# Reshaping a minibinder against an RdgB/HAM1 pyrophosphatase

Target sequence: MKPKLFIVTGADFKFKDLSYKLSEFFNCERKNWDEPEIQGSPEEIIKHKLKSAYDKFKYPVLVDDVSVSFEALNGFPGPYMKDFFNVMTPYEMGNKFAGSRISATCRLGLCHGEGDITLAEGTYYGNIFAPKDNKHKGRWFELFVELDGTNKPMLELSDEERNKFSHRGKAIRNLLEILKKESK

Starting binder sequence: MEDEEVAEIKRAMRRLFEERGLYVELIAPRLRVDGSSYRVAVLARDRRTGEYRFQKFTVPRRRR

Computed backbone of the complex, before any changes:
Amino acid sequence: MKPKLFIVTGADFKFKDLSYKLSEFFNCERKNWDEPEIQGSPEEIIKHKLKSAYDKFKYPVLVDDVSVSFEALNGFPGPYMKDFFNVMTPYEMGNKFAGSRISATCRLGLCHGEGDITLAEGTYYGNIFAPKDNKHKGRWFELFVELDGTNKPMLELSDEERNKFSHRGKAIRNLLEILKKESK
Amino acid sequence: MEDEEVAEIKRAMRRLFEERGLYVELIAPRLRVDGSSYRVAVLARDRRTGEYRFQKFTVPRRRR
């Protein structure tokens, strides 16, 4: 009896992370659809992505947008993390930037119907370390990040630990808190 | 599929940085939400020191 929700992402690992807690409240279905990246304020980007997805599917949708900041690069890549991986592997990034700080923000947009949107976000902070190899298992920067509060590589986190400490997990928990308040 | 205007922006930015002794690692032009300009992110490396530089530019879109 749970309502269906389309999670619009081109990445299977994002779907798994996003649906981990959401599946307690929704029947989550992945929609593999990408659109060209645009630039604007973080709110403009997530709202544009959400509107495009809702217009495409005409059904309740969730979208996400992730921005990553390397202290050693004065906030680069920001929204360009995918482009950054095209020119440098996670192994190379971890080795080049070991010992410096990193943060990432996941922004979520949920649309229930035309004009009925909810936005939420979550941020992690962490340290970059030099990984032993490039076995990132499709989780990319998790190869070289140690999240504050965990004392172990992000790649080694359980699903429950990811939900508690990661940018995506924090964003989902914040979204759920907003939705609970709106339903009362 | 790279659009001709985006390709021109990339060539111009690469030339600008290389004339200053910077090796261009990445150029990422993206259309802004309002459709009037591109935001162009450039990651470059100083050829002498190896230091990374990250710069962003706004380039007006030609009218269509």
């Amino acid at each position: 009896m749970k309502p269906k929700l389309f999670i619009v992402t081109g990445a299977d690992f994002k779907f798994k992370d996003l649906s981990y807690k959401l599946s307690e409240f929704f029947n989550c279905e992945r929609k593999n659809w990408d659109e060209p990246e645009i630039q604007g304020s973080p709110e403009e980007i997530i709202k544009h992505k959400l509107k495009s997805a809702y217009d495409k599917f005409k059904y309740p949708v969730l979208v996400d947008d992730v921005s990553v900041s390397f202290e050693a690069l004065n906030g680069f890549p920001g929204p360009y993390m995918k482009d950054f991986f095209n020119v440098m592997t996670p192994y190379e990034m971890g080795n080049k930037f070991a010992g410096s700080r990193i943060s990432a923000t996941c922004r979520l947009g949920l649309c229930h119907g035309e004009g009925d949107i909810t936005l939420a976000e979550g941020t992690y902070y962490g340290n970059i370390f030099a990984p032993k190899d490039n076995k990132h298992k499709g989780r990319w920067f998790e190869l070289f990040v140690e999240l504050d509060g965990t004392n172990k590589p992000m790649l080694e986190l359980s699903d429950e630990e990811r939900n508690k400490f990661s940018h995506r997990g924090k964003a989902i928990r914040n979204l759920l808190e907003i939705l609970k308040k709106e339903s009362k | 599929m790279e659009d001709e205007e985006v390709a021109e922006i990339k060539r111009a930015m690469r030339r600008l940085f290389e004339e200053r002794g910077l090796y261009v690692e990445l150029i990422a032009p993206r259309l802004r939400v309002d459709g009037s300009s591109y935001r162009v992110a450039v990651l470059a490396r100083d050829r002498r020191t190896g230091e990374y530089r990250f710069q962003k530019f706004t380039v007006p879109r030609r009218r269509r």

The target was a non-canonical purine NTP pyrophosphatase of the RdgB/HAM1 family, from Candidatus Nomurabacteria. Our 64-residue binder met it with three strands and a loop. One side of the target site was largely polar, with Glu37, Ile38 and Gln39 in a loop and Glu44 on a nearby helix. Tyr80 and Asp83 lay in the middle, and beyond them Leu73, Phe76, Phe84 and Val87 formed a hydrophobic patch.

Every structure here was predicted, and every binding outcome was inferred from those predictions without any measurement. Each mutant was compared with the reference, meaning the best design up to that point.

## R39L

The binder's Arg39, on strand 2, rested against the target's Gln39. Replacing it with leucine was predicted to be harmless, though no improvement, so the starting design remained the reference. Leucine still touched Gln39, as the binder's Arg30 now did too. That contact apparently needed no positive charge at binder position 39.

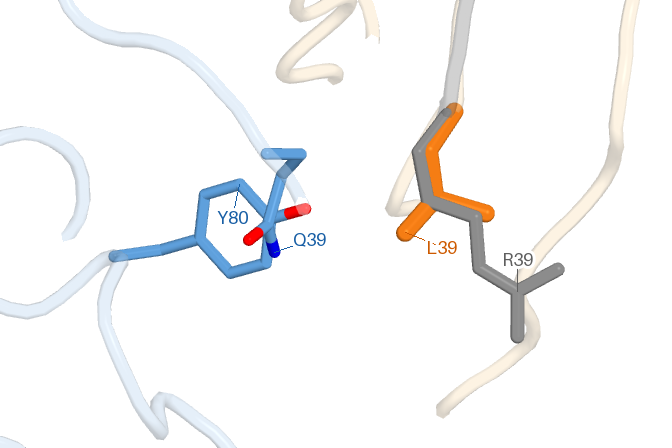
R39L is shown with the old side chain in gray, the new one in orange, and target residues Gln39 and Tyr80 in blue. Only one of the repeated predictions is pictured each time, with dashes for its possible hydrogen bonds; some don't hold up in repeat predictions, and the text doesn't count them.

## R30K

On binder strand 1, Arg30 formed salt bridges with the target's Glu37 and Asp83, lay against Glu37, Ile38 and Tyr80, and hydrogen-bonded to the Pro79 backbone. Lysine in its place came out as harmless in the prediction, and the reference stayed put. It lost the Pro79 bond but kept both salt bridges and touched Gln39 and Tyr80, while the binder's Ala28 reached Asp83. A positive charge between the two acids may have been what mattered.

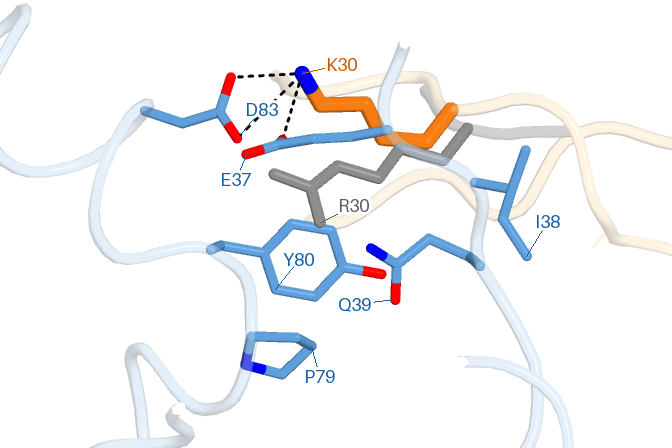
R30K is shown among target residues Glu37, Ile38, Gln39, Pro79, Tyr80 and Asp83.

## L26F and R39H

This mutant changed Leu26 on strand 1, which touched the target's Phe76, Asp83 and Val87, along with Arg39, beside the target's Gln39. The pair was predicted to be neutral and was not kept. Phenylalanine traded Val87 for Tyr80, and histidine held Gln39 while adding packing and a hydrogen bond to Tyr80. New contacts, then, did not guarantee a better design.

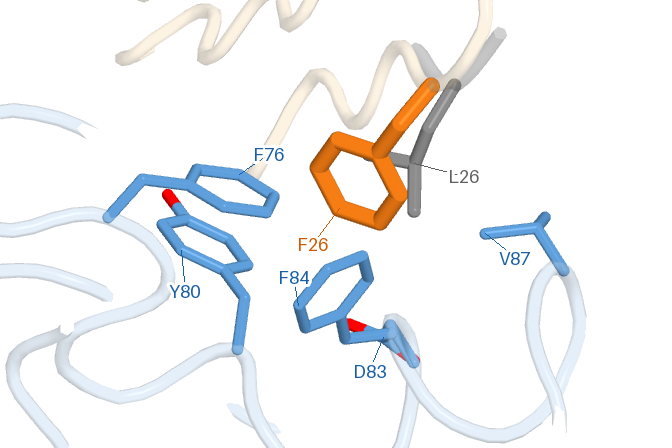
L26F is shown with target residues Phe76, Tyr80, Asp83, Phe84 and Val87.

## A41V and F54W

The binder's Ala41, on strand 2, touched the target's Tyr80, and its Phe54, on strand 3, lay against the target's Phe76. Enlarging both was predicted to be helpful, and this mutant became the reference. Valine spanned Phe76 and Tyr80, while tryptophan kept Phe76 and hydrogen-bonded to the target's Leu73 backbone. The binder's Tyr52 also picked up the target's Met88. Fuller packing and the indole NH, a donor that phenylalanine lacks, could both have contributed, but neither replacement was tested alone.

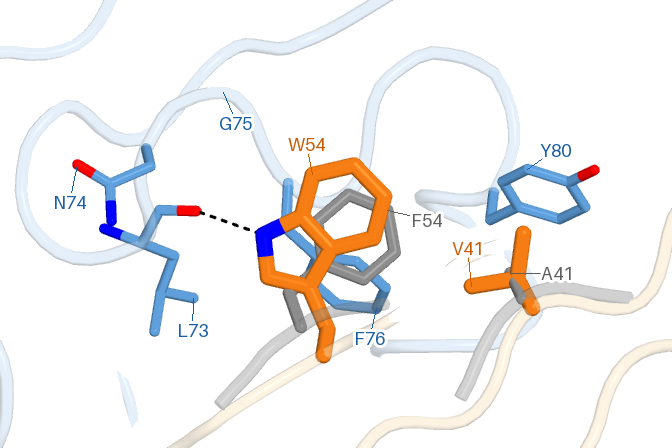
F54W and A41V are shown with target residues Leu73, Asn74, Gly75, Phe76 and Tyr80.

## L31P

Leu31, on binder strand 1, held the target's Gln39 through a hydrogen bond between their backbones. The prediction rated proline here as helpful, and it was carried forward. The same bond remained, which proline can manage by accepting through its carbonyl. The contacts did not explain the gain.

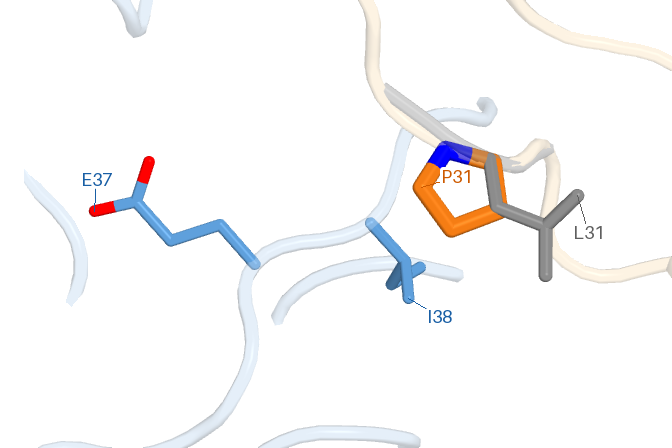
L31P is shown near target residues Glu37 and Ile38.

## A28M and W54L

Next, methionine replaced the binder's Ala28, on strand 1 against the target's Tyr80, and leucine replaced Trp54, which engaged the target's Leu73 and Phe76. Together they were predicted to be very harmful and were dropped. The binder could no longer be placed reliably, leaving no new contacts to interpret. Methionine may have crowded Tyr80, or leucine may have cost too much by removing the ring and its hydrogen bond.

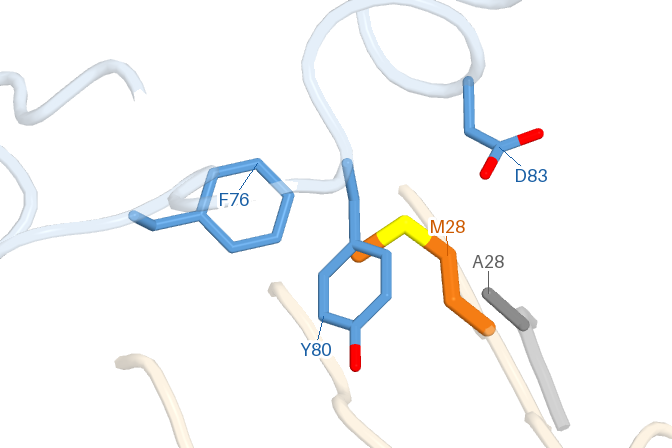
A28M is shown with target residues Phe76, Tyr80 and Asp83.

## R39D

Here the binder's Arg39, still against the target's Gln39, had its charge reversed. Aspartate was predicted to be helpful and joined the reference. It simply touched Gln39, with no new salt bridge, so the contacts left the reason open. Because leucine had made no difference earlier, removing the positive charge was probably not the whole story.

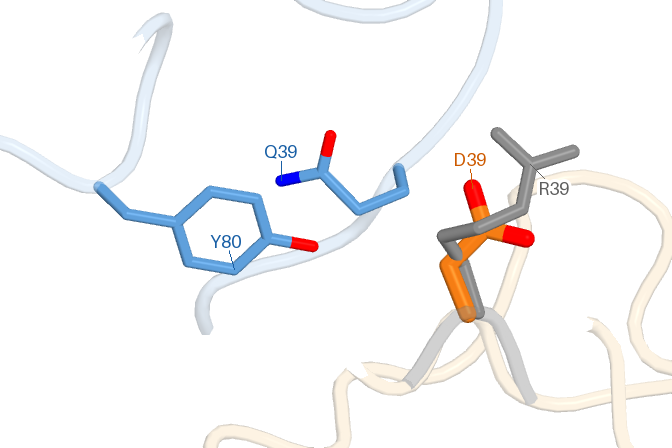
R39D is shown beside target residues Gln39 and Tyr80.

## L26Y and G50A

In this reference, the binder's Leu26 leaned on the target's Asp83, and Gly50, on strand 3, just grazed the target's Lys96. Tyrosine and alanine at those positions were severely harmful in the prediction, and neither was kept. No trustworthy bound arrangement emerged. Phenylalanine had been tolerated at position 26 in an earlier pair, so perhaps the added hydroxyl fitted poorly. Equally, position 50 may have needed backbone angles that favor glycine.

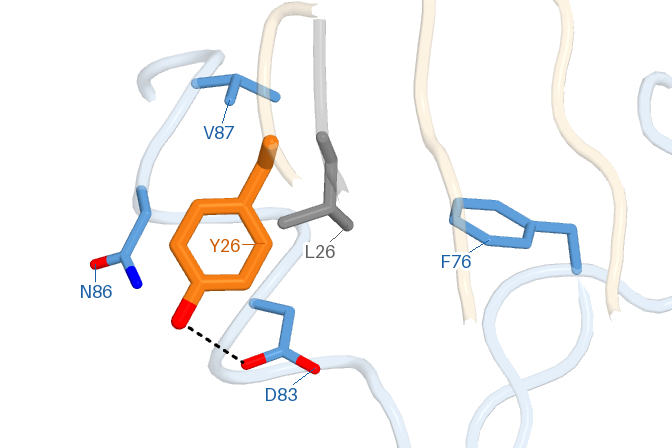
L26Y is shown with target residues Phe76, Asp83, Asn86 and Val87.

## A28V

The binder's Ala28 offered only a methyl group to the target's Tyr80. Growing it to valine was predicted to be helpful, giving a new reference. Valine kept Tyr80 and also reached the target's Asp83. A compact, branched side chain well suited to a strand probably filled spare room without needing the space that methionine would.

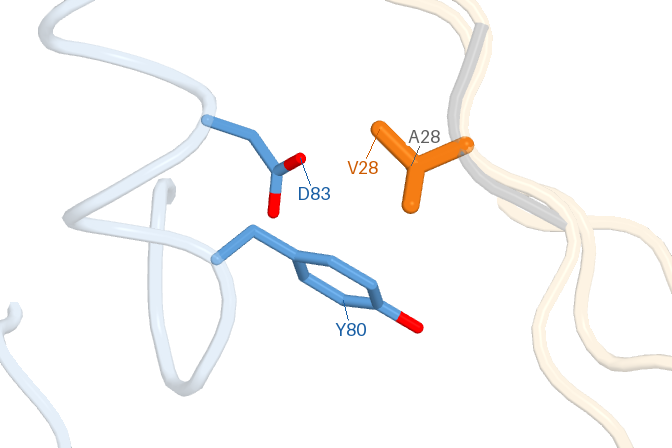
A28V is shown with target residues Tyr80 and Asp83.

## P31R

Arginine then replaced the binder's Pro31, whose backbone bonded to the target's Gln39. The predicted effect was harmless, with nothing gained, and proline stayed. The backbone bond survived again. That such different residues fared alike suggested that proline's rigidity was not essential to its earlier advantage over leucine.

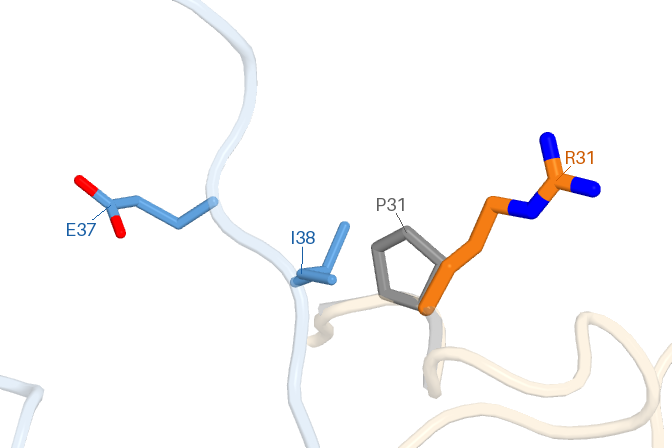
P31R is shown near target residues Glu37 and Ile38.

## R32N and W54H

Arg32, in the binder's loop, only brushed the target's Gln39 and Gly40, whereas Trp54 covered the target's Phe76 and bonded to the Leu73 backbone. Changing them to asparagine and histidine was predicted to be strongly harmful, so the reference stood. Asparagine scarcely met Gln39, yet histidine kept Phe76 and bonded to the target backbone at both Leu73 and Asn74. Elsewhere, the binder's Glu25 and Arg30 lost contact with the target's Val87 and Gln39, respectively, although its Tyr52 gained packing. Tryptophan's broad surface may have mattered more than hydrogen bonding, or asparagine may have disturbed the loop.

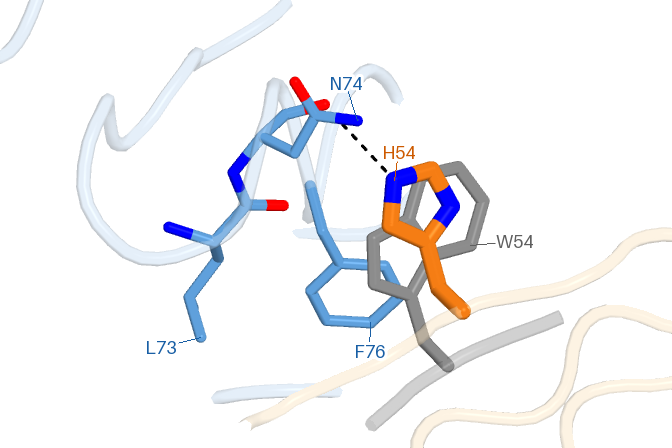
W54H is shown with target residues Leu73, Asn74 and Phe76.

## R32M and V41A

This mutant put methionine at the lightly engaged Arg32 and returned Val41, which spanned the target's Phe76 and Tyr80, to alanine. The combination was computed to be harmful and was set aside. Methionine settled against the target's Gln39 and new hydrogen bonds appeared elsewhere, but alanine no longer reached Phe76. That lost packing was a plausible cause, although the loop replacement could not be excluded.

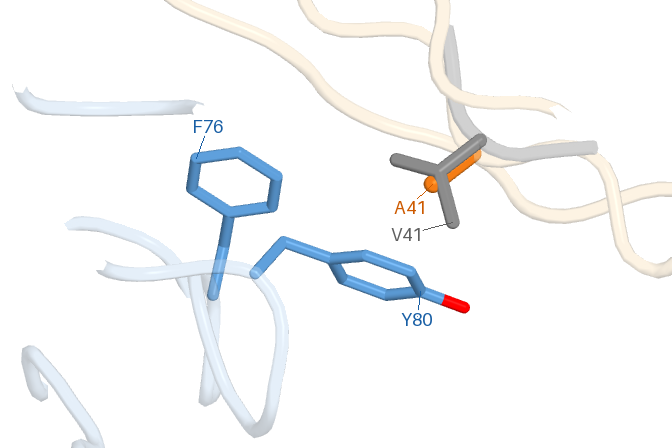
V41A is shown with target residues Phe76 and Tyr80.

## E25I and L43F

The binder's Glu25, on strand 1, touched the target's Val87, and its Leu43, on strand 2, sat against the target's Phe76 and Phe84. Isoleucine and phenylalanine were predicted to be harmless there, but did not displace the reference. Both kept the old contacts, and phenylalanine added the target's Leu73. This patch seemed to accept more hydrophobic bulk without rewarding it.

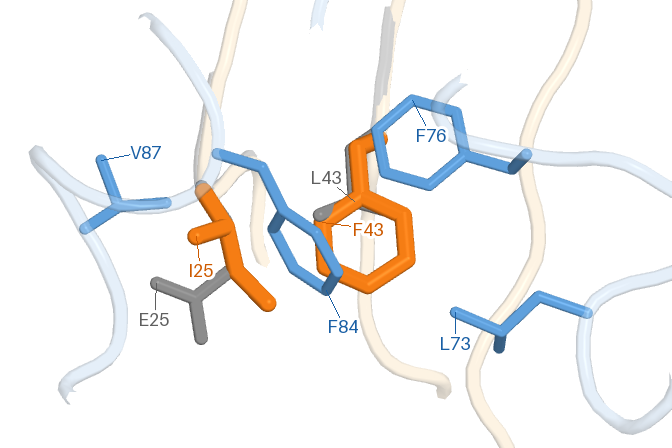
L43F and E25I are shown with target residues Leu73, Phe76, Phe84 and Val87.

## V33E

In the binder's loop, Val33 nestled against the target's Ile38 and shared a backbone hydrogen bond with Gln39. Glutamate here was predicted to be very harmful and was discarded. It still touched Ile38, but the backbone bond vanished and its carboxylate lay close to the target's Glu44. The binder's Arg30 also lost contact with Gln39. Repulsion between the acids probably pushed the loop out of position.

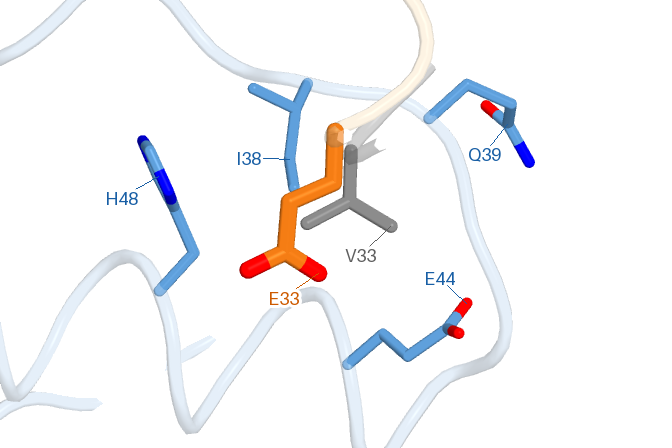
V33E is shown with target residues Ile38, Gln39, Glu44 and His48.

## R30K and V33A

Lysine replaced the binder's Arg30, which bridged the target's Glu37 and Asp83 and bonded to Pro79, while alanine replaced Val33, against the target's Ile38. The prediction marked this pair as highly harmful, and it was not adopted. Lysine kept both salt bridges but lost the Pro79 bond. Alanine kept the backbone bond to the target's Gln39, but touched Glu44 instead of Ile38. Since R30K alone had been harmless, suspicion fell on the missing valine packing, though that earlier comparison used a different reference.

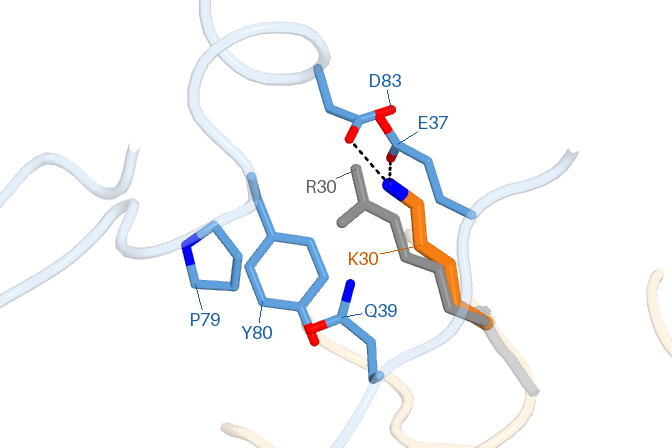
R30K is shown with target residues Glu37, Gln39, Pro79, Tyr80 and Asp83.

## What the target asked of a binder

The best design carried A28V, L31P, R39D, A41V and F54W. It was predicted to be far better than the start, with a confidently modelled interface.

Final binder sequence: MEDEEVAEIKRAMRRLFEERGLYVELIVPRPRVDGSSYDVVVLARDRRTGEYRWQKFTVPRRRR

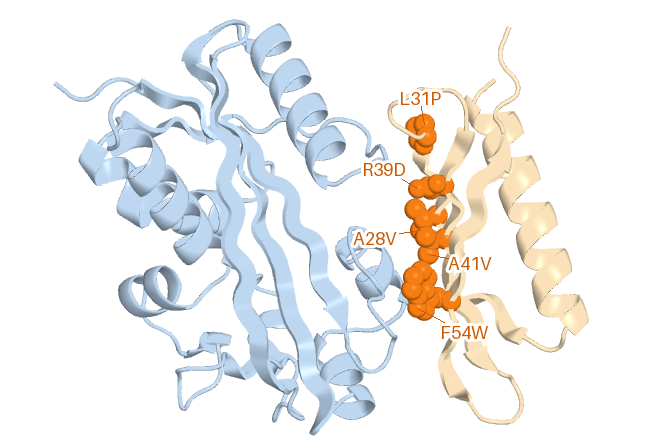
The whole final complex is shown with the target in pale blue, the binder in pale orange, and side chains that differ from the start as orange spheres.

The predictions favored snug hydrophobic cover for the target's Phe76 and Tyr80: valines at binder positions 28 and 41, leucine or phenylalanine at 43, and tryptophan at 54, which also bonded to the target's Leu73 backbone. Around these, the binder's Glu25 and Leu26 met the target's Val87, and its Tyr52 met Met88 and Lys96.

On the polar side, they favored a positive residue at binder position 30 between the target's Glu37 and Asp83, backbone bonds from positions 31 and 33 to the target's Gln39, and valine at 33 against Ile38. Proline or arginine served at binder position 31, and aspartate did best at 39, for reasons the contacts did not reveal.

The clearest thing to avoid was a negative charge at binder position 33, near the target's Glu44. The predictions also disfavored mutants with smaller residues at 33, 41 or 54, methionine at 28, tyrosine at 26, alanine at 50 or a replacement for Arg32, but each of those warnings came from paired replacements, so the individual blame remained uncertain.